# Fitting a nanobody to an acid-rimmed patch on a TerB family protein

How does a binder cover a hydrophobic patch whose rim is crowded with acids and dotted with basic residues? Nonpolar side chains suit the middle, but at the edge, a charge that attracts one neighbour may repel the next. That is the problem posed by this largely helical site on a TerB family tellurite resistance protein from Sphingobacteriaceae.

Target sequence: MLKRDSLTAQMQQLSHTLAKVKRLIIEDHEPKALEEVIYTLEHYYGTSQKALVAISTDVFMDQIREQAYKAEELNMLAAFLDELAGLNDDEETRKNLWAKVIALYDFIEEEFQTLSFDHIARRNILVRALGME

Starting nanobody: QLQLVESGGGLVQAGGSMRLSCAASGTITDYDIGWHRQAPGKQRELVAKIRGSSTDYDDSVKGRFTISRDNTKNTVYLQMNSLKVEDTAVYYCAAIRYAAGYREYWGQGTQVTVSS

This is the structural model for those sequences.
Amino acid sequence: MLKRDSLTAQMQQLSHTLAKVKRLIIEDHEPKALEEVIYTLEHYYGTSQKALVAISTDVFMDQIREQAYKAEELNMLAAFLDELAGLNDDEETRKNLWAKVIALYDFIEEEFQTLSFDHIARRNILVRALGME
Amino acid sequence: QLQLVESGGGLVQAGGSMRLSCAASGTITDYDIGWHRQAPGKQRELVAKIRGSSTDYDDSVKGRFTISRDNTKNTVYLQMNSLKVEDTAVYYCAAIRYAAGYREYWGQGTQVTVSS
């Protein structure tokens, strides 16, 4: 087994990249942060903003259910989609992506029977941002 | 980290105009910026919001208030026309960043008083 095929090593790399994305945003280097997000979505998850926006949340979740992603992979996917949305100025695109993040949180909780205080707190922020009373 | 300072408030007669300014201590391009107001004994309410080129207004101020921004000065403006006595409130500037964790910053407010 090659080291780069290890799920643990891949999740460590994605976690490092996510930390870099957050640091770049805080330092006002948003274009570079966006590049890192786009690269990760394309090369690890095989998707793009264009592809994501083109499908409904229901279709997106059908695609997720067909994949054999582990909980850690879905946690990181949700985190990268959330940063992609937060970097976007277009309100319709932000809402489309945030709806998918919320759906991922709900799926992770249900499928793996786990509760995350971070997901709960973020979900509440996003639901309010979407106007979903 | 981000500091917001409101200015431009004061006393104005009904039917008059006033412009509020919110100066930020740093870049605001990645923030949702909003003007909120709080009248005596009432809850604080969102009046106007700007993100990128997108704006949104409370129904009570549509057509009378205009939010705008100058990113080169890190400043957001609220132009208030056709002022009514019910517009009397402390007006607060708020900046919200959703990316890289939730961040929410508030100014100290500026008083707007509309007399009949």

All structures and outcomes here are computed predictions, and none is a laboratory measurement. Residues are numbered sequentially along each chain, with no antibody scheme.

At the start, the nanobody's CDR3 loop lies across target Ile25, Trp98 and Ile125, while CDR1 and CDR2 face the charged rim. Each mutant is built on and compared with the baseline, the best design so far. Edits are always to the binder.

## 1. D30I+A100R+Y102W

Q: Binder Asp30 lies against target Glu30, Ala100 against target Lys22 and Ile25, and Tyr102 against target Ile125. What does bulk at all three do?

A: The predicted effect is strongly negative, and no reliable pose emerges. Arginine may crowd the alanine's niche, but the edits cannot be separated.

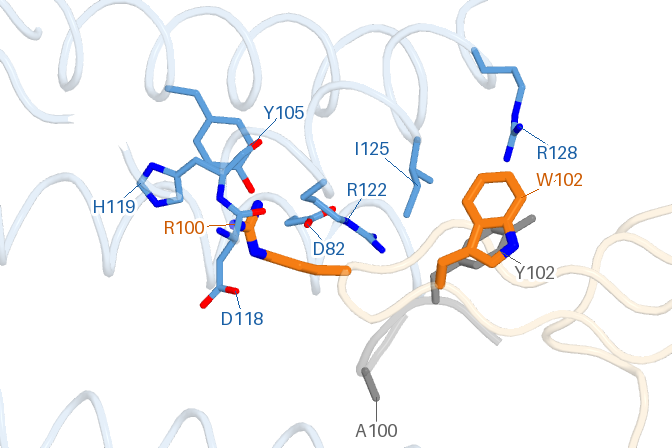
A100R+Y102W overlaid on the baseline pose near target Asp82, Arg122 and Ile125, with old side chains gray, new ones orange and target residues blue. Each close-up shows one of several predicted models, with close polar atoms joined by dashes; only those that persist from model to model count as bonds in the text.

## 2. R51W+A100I+Y102F

Q: Binder Arg51 forms a salt bridge with target Asp89 and hydrogen-bonds to the backbone of target Gly86 and Asn88. What if it, Ala100 and Tyr102 become more hydrophobic?

A: This is a poorer predicted binder. Trp51 rests on target Glu91 and Arg94, Ile100 moves to target Asp82 and Glu83, and Phe102 keeps target Ile125. Lost polar bonds may outweigh a new salt bridge from binder Lys49 to target Glu91.

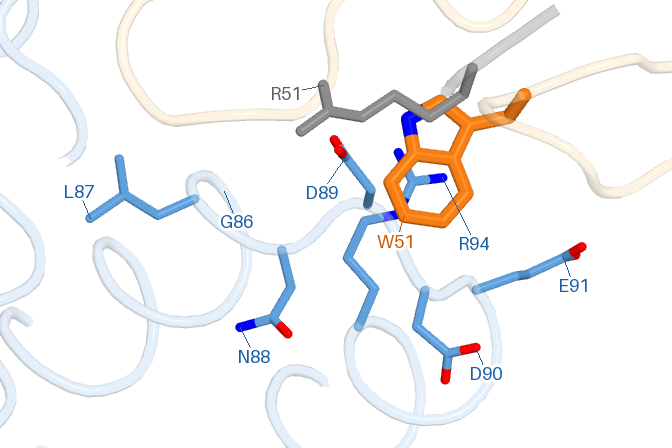
R51W beside target Asp89, Glu91 and Arg94.

## 3. T29R+R51F+A99L

Q: Binder Thr29 grazes target Glu30 and Asp89, and Ala99 sits on target Ile25 and Gly86. What if both grow while Arg51 turns aromatic?

A: Predicted binding is far poorer, and the nanobody cannot be placed with confidence. Leucine may be too large here, though any of the edits could be responsible.

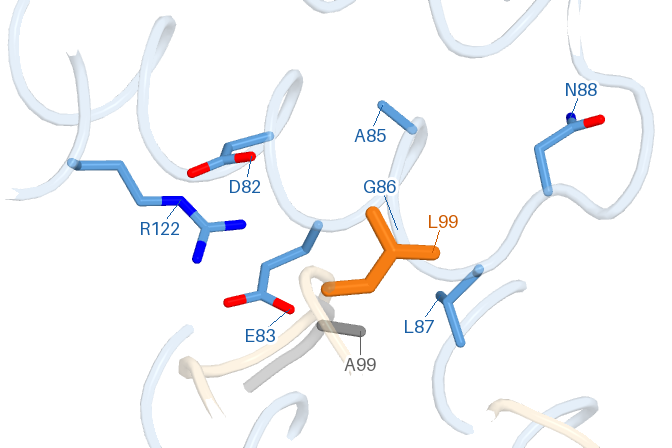
A99L overlaid on the baseline pose near target Glu83 and Gly86.

## 4. D30T

Q: Binder Asp30 holds its negative charge against target Glu30. How does neutral threonine compare?

A: It makes a better predicted binder, and D30T joins the baseline. Thr30 still touches the glutamate, so the gain probably comes from relieving repulsion.

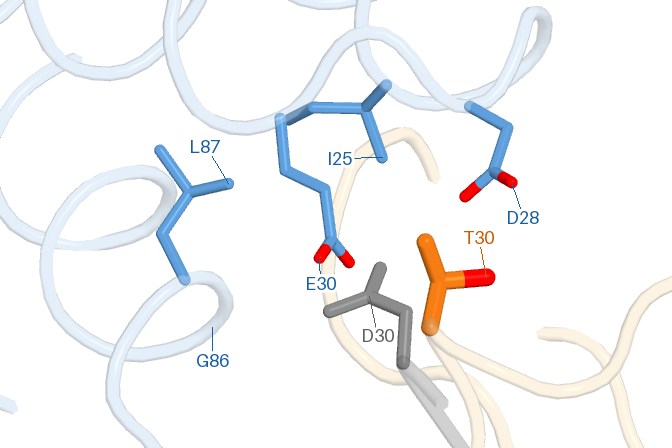
D30T near target Asp28, Glu30 and Leu87.

## 5. T29R

Q: Binder Thr29 only brushes target Glu30. What about a positive charge here?

A: The predicted effect is sharply negative. With no dependable pose, contacts cannot explain why, but nearby acids evidently do not guarantee that arginine fits.

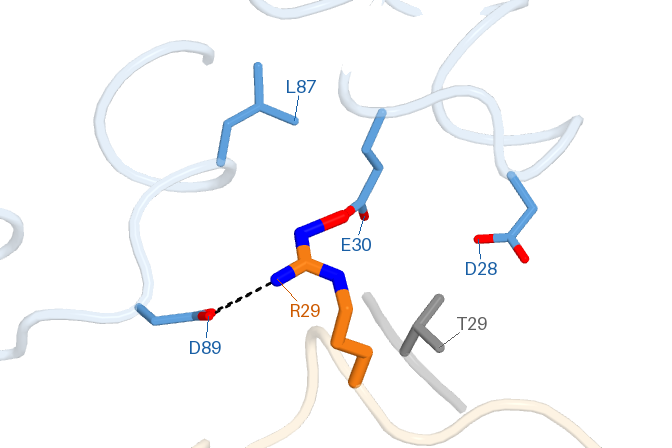
T29R near target Asp28, Glu30 and Asp89.

## 6. T29H

Q: How does histidine fare in the same spot, at the fringe of target Glu30?

A: The mutant is a poorer predicted binder. His29 only skims target Glu30 and Asp89, which leaves the loss unexplained.

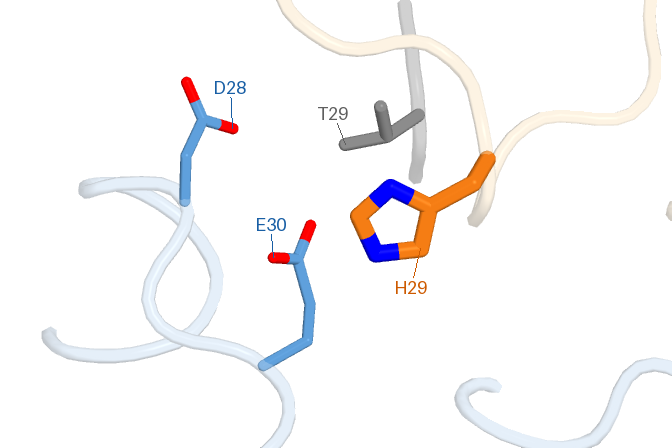
T29H beside target Asp28 and Glu30.

## 7. R51F

Q: Binder Arg51 bonds to target Asp89 and Gly86, but sits near positively charged target Arg94. What does phenylalanine do by itself?

A: Predicted binding falls steeply, and the pose becomes uncertain. This baseline seems to rely on the arginine's polar bonds.

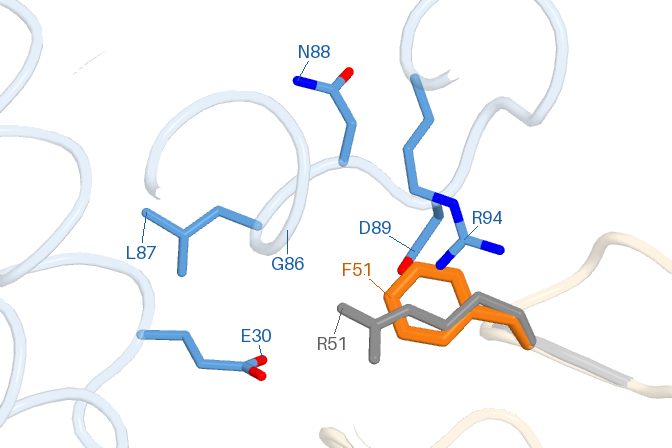
R51F overlaid on the baseline pose near target Asp89 and Arg94.

## 8. K49Y

Q: Binder Lys49 also brings a positive charge near target Arg94. What happens with tyrosine?

A: The result is a much poorer predicted binder with no trustworthy pose. Any relief from repulsion may be outweighed by the difficulty of fitting a rigid ring.

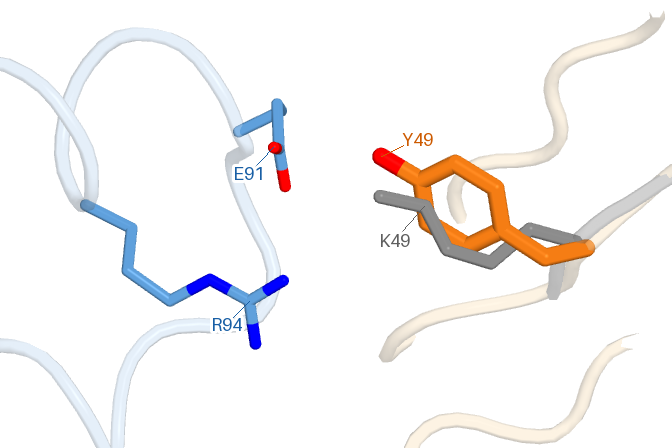
K49Y overlaid on the baseline pose near target Glu91 and Arg94.

## 9. T30K+D32L+A99S

Q: Binder Thr30 touches target Glu30, Asp32 pairs with target Arg94, and Ala99 contacts target Ile25 and Gly86. What if all three change character?

A: The predicted effect is large and negative. Lys30 forms salt bridges with target Glu30 and Asp89, but binder Arg51 loses that aspartate. Leu32 gives up target Arg94, and Ser99 gives up target Ile25. The new charge pairs apparently cannot repay these losses.

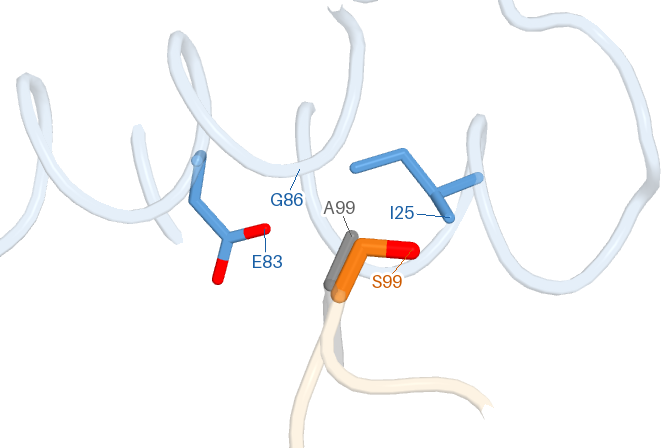
A99S beside target Ile25, Glu83 and Gly86.

## 10. T29S

Q: Binder Thr29 makes only glancing contact with target Glu30. Does its methyl group matter?

A: Predicted binding is essentially unchanged, so the baseline keeps threonine. Ser29 gains a hydrogen bond to target Asp28, perhaps merely replacing one to water.

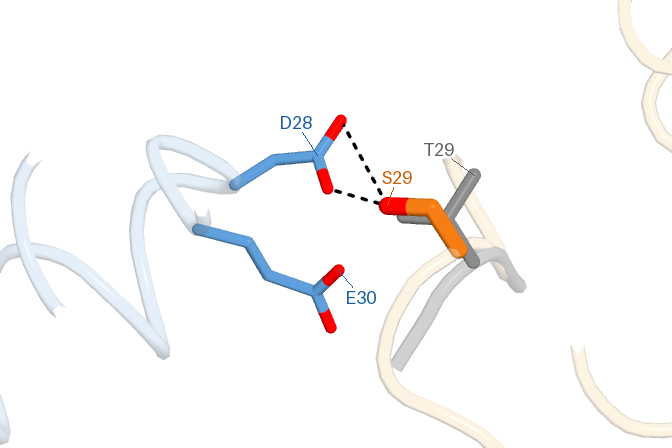
T29S beside target Asp28 and Glu30.

## 11. T27Q+D32P+R51W

Q: Binder Thr27 leans on target Asp28, while Asp32 and Arg51 pair with target Arg94 and Asp89. What follows from replacing all three?

A: This is a poorer predicted binder, and its pose shifts. Gln27 hydrogen-bonds to target Glu30, Trp51 lies on target Arg94 and Trp98, and Pro32 has no lasting contact. Losing both salt bridges is a plausible cause.

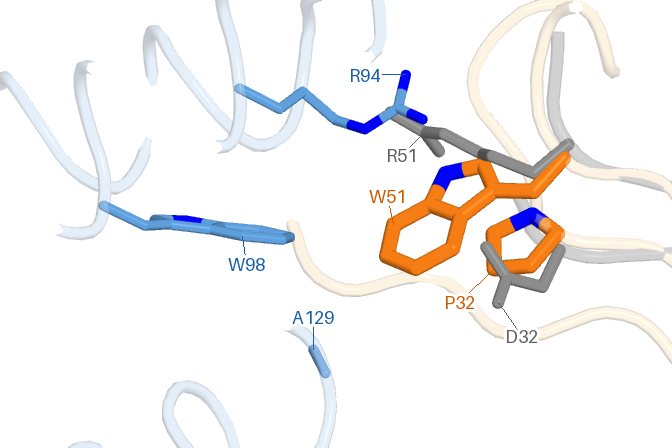
R51W+D32P near target Arg94, Trp98 and Ala129, with the old binder overlaid on the new pose.

## 12. T30H+R51F+R103H

Q: Binder Thr30 touches target Glu30, Arg51 pairs with target Asp89, and Arg103 has no stable partner on the target. How do three rings fare?

A: The predicted effect is positive, and all three edits enter the baseline. His30 hydrogen-bonds to target Glu30 and reaches target Leu87. Phe51 spreads over target Asp89, Asp90, Glu91 and Arg94, binder Ser54 bonds to target Glu91, and His103 stays unengaged.

Because R51F alone does badly, its effect depends on its companions. Perhaps histidine supplies an anchor that replaces the arginine's.

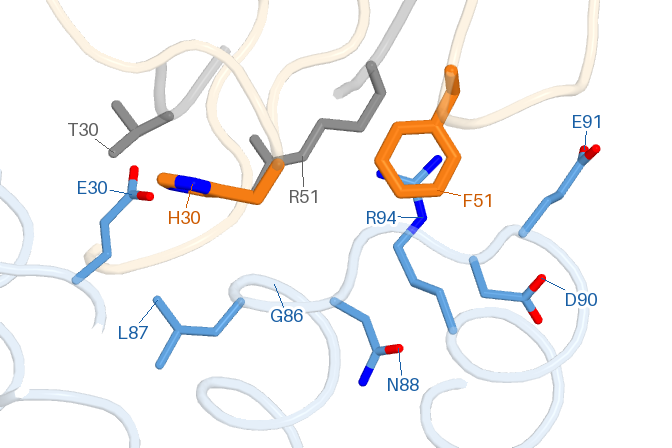
R51F+T30H near target Glu30, Leu87, Glu91 and Arg94.

## 13. H30T

Q: Binder His30 engages target Glu30 and Leu87. What if threonine returns?

A: The mutant is a far poorer predicted binder. The pose moves, Thr30 only grazes those residues, and binder Thr27 and Thr29 lose their contacts with target Asp28 and Asp89. In this setting, histidine appears to hold CDR1 in place.

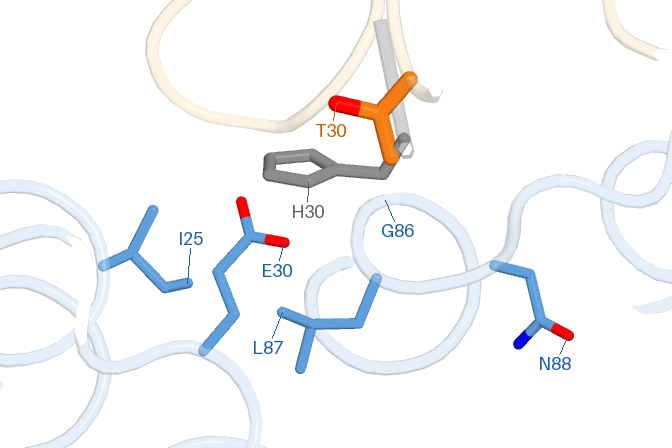
H30T near target Glu30, Gly86 and Leu87.

## 14. T29R+H30T+Y31L

Q: Binder Thr29 rests on target Asp89, His30 bonds to target Glu30, and Tyr31 just reaches that glutamate. What if the whole stretch changes?

A: This better predicted binder becomes the baseline. Arg29 forms salt bridges with target Glu30 and Asp89, Thr30 takes over the histidine's contacts, and Leu31 has no persistent contact.

T29R and H30T each fare badly alone, on different baselines. With binder Arg51 gone, Arg29 may be free to claim target Asp89 and steady the loop, although Y31L could contribute too.

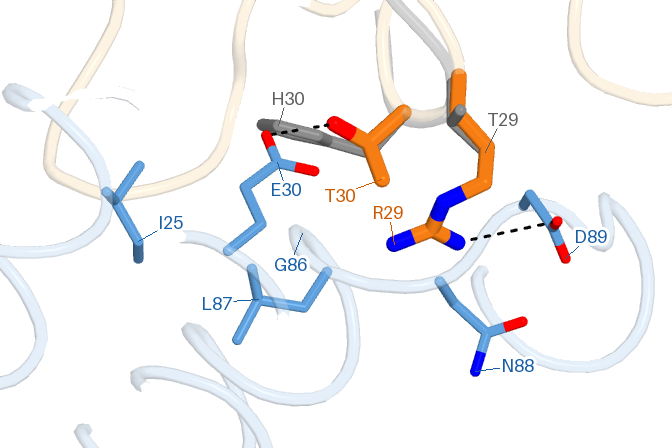
H30T+T29R near target Glu30, Leu87 and Asp89.

## 15. G101A

Q: The backbone of binder Gly101 hydrogen-bonds to target Arg122. What does an added methyl group do?

A: The predicted effect is negative. Ala101 loses the bond and scarcely meets the arginine, suggesting that the loop needs glycine's small size or flexibility.

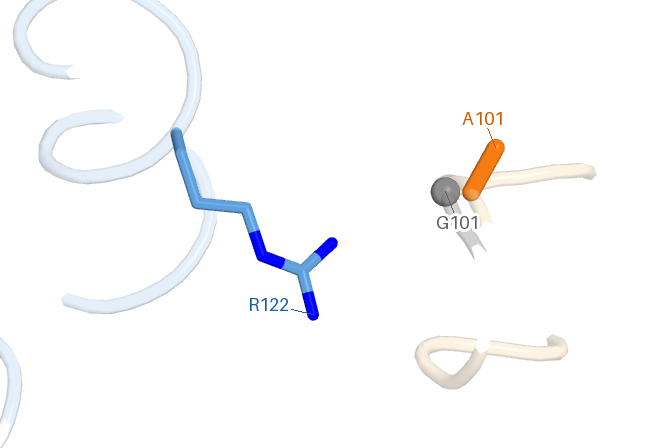
G101A beside target Arg122.

## 16. G26L+T27V+D32H

Q: Binder Gly26 brushes target Asp28, Thr27 hydrogen-bonds to it, and Asp32 pairs with target Arg94. How do two hydrophobic residues and a histidine compare?

A: Predicted binding is much poorer. Leu26 and Val27 press against target Asp28, keeping the backbone bond but losing the hydroxyl's. His32 offers target Arg94 a hydrogen bond in place of a salt bridge. Both target charges probably end up less well satisfied.

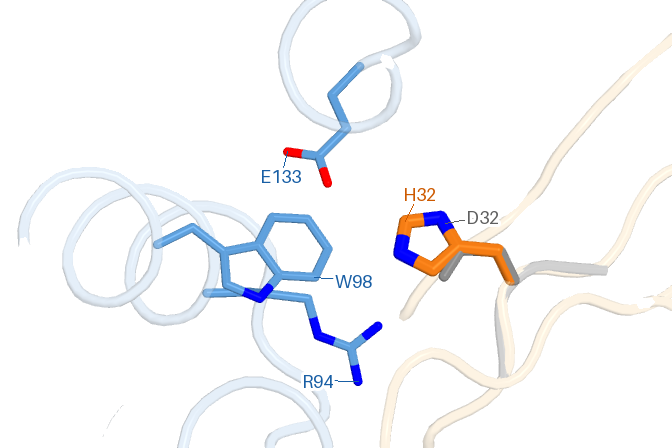
D32H near target Arg94, Trp98 and Glu133.

## 17. T30H+D32T+I96E

Q: Binder Thr30 bonds to target Glu30, Asp32 pairs with target Arg94, and Ile96 makes no regular target contact. What comes of editing them together?

A: A far poorer predicted binder results, without a credible pose. Histidine has suited position 30 before, so suspicion falls on the lost Asp32 or the new charge at 96, though neither is tested alone.

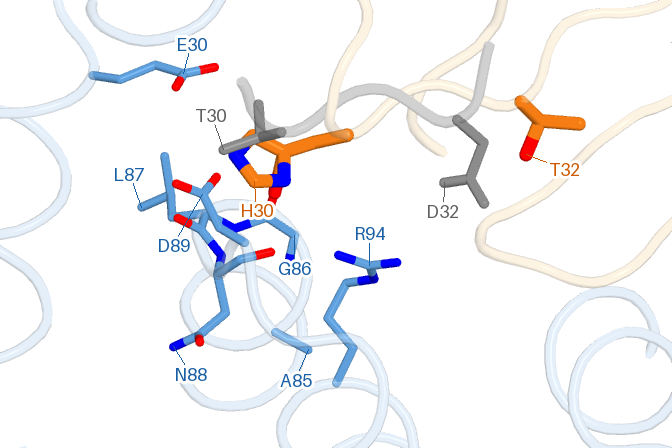
T30H+D32T near target Glu30, Leu87 and Arg94.

## What this target wants

The best design is mutant 14, a far better predicted binder than the start, with a confidently modelled interface. Its net edits are T29R+D30T+Y31L+R51F+R103H.

Final nanobody: QLQLVESGGGLVQAGGSMRLSCAASGTIRTLDIGWHRQAPGKQRELVAKIFGSSTDYDDSVKGRFTISRDNTKNTVYLQMNSLKVEDTAVYYCAAIRYAAGYHEYWGQGTQVTVSS

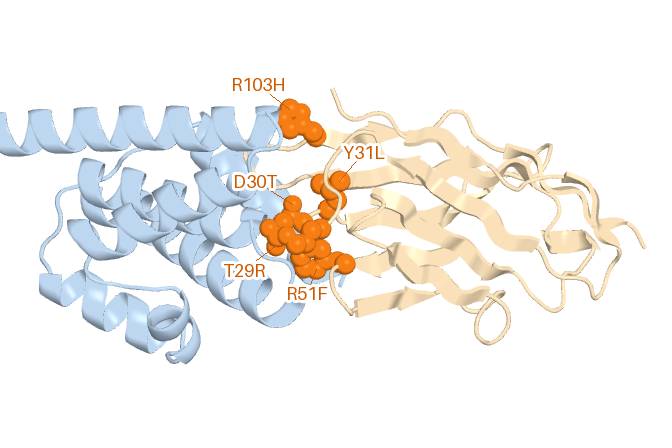
The final complex, with the target pale blue, the binder pale orange and side chains that differ from the start as orange spheres.

On the hydrophobic patch, the predictions favor keeping the tip of CDR3. Aromatic binder Tyr98 and Tyr102 cover target Ile125, small Ala99 and Ala100 sit on target Ile25, and Gly101 bonds to target Arg122. Of these, only the glycine is tested alone.

At the rim, they favor well-placed polar partners: binder Thr27 for target Asp28, Ser54 for target Glu91, acidic Asp32 for target Arg94, and a neutral hydrogen-bonding residue at position 30 for target Glu30. Aromatic binder Phe51 is favored when CDR1 has an anchor, either His30 or, in the best design, Arg29 spanning target Glu30 and Asp89.

The predictions disfavor an acid facing target Glu30, and every mutant that enlarges the small CDR3 residues or replaces binder Asp32 fares worse. Above all, they argue against choosing binder positions 29, 30 and 51 independently, since the same side chain can appear in a large loss on one baseline and a gain on another.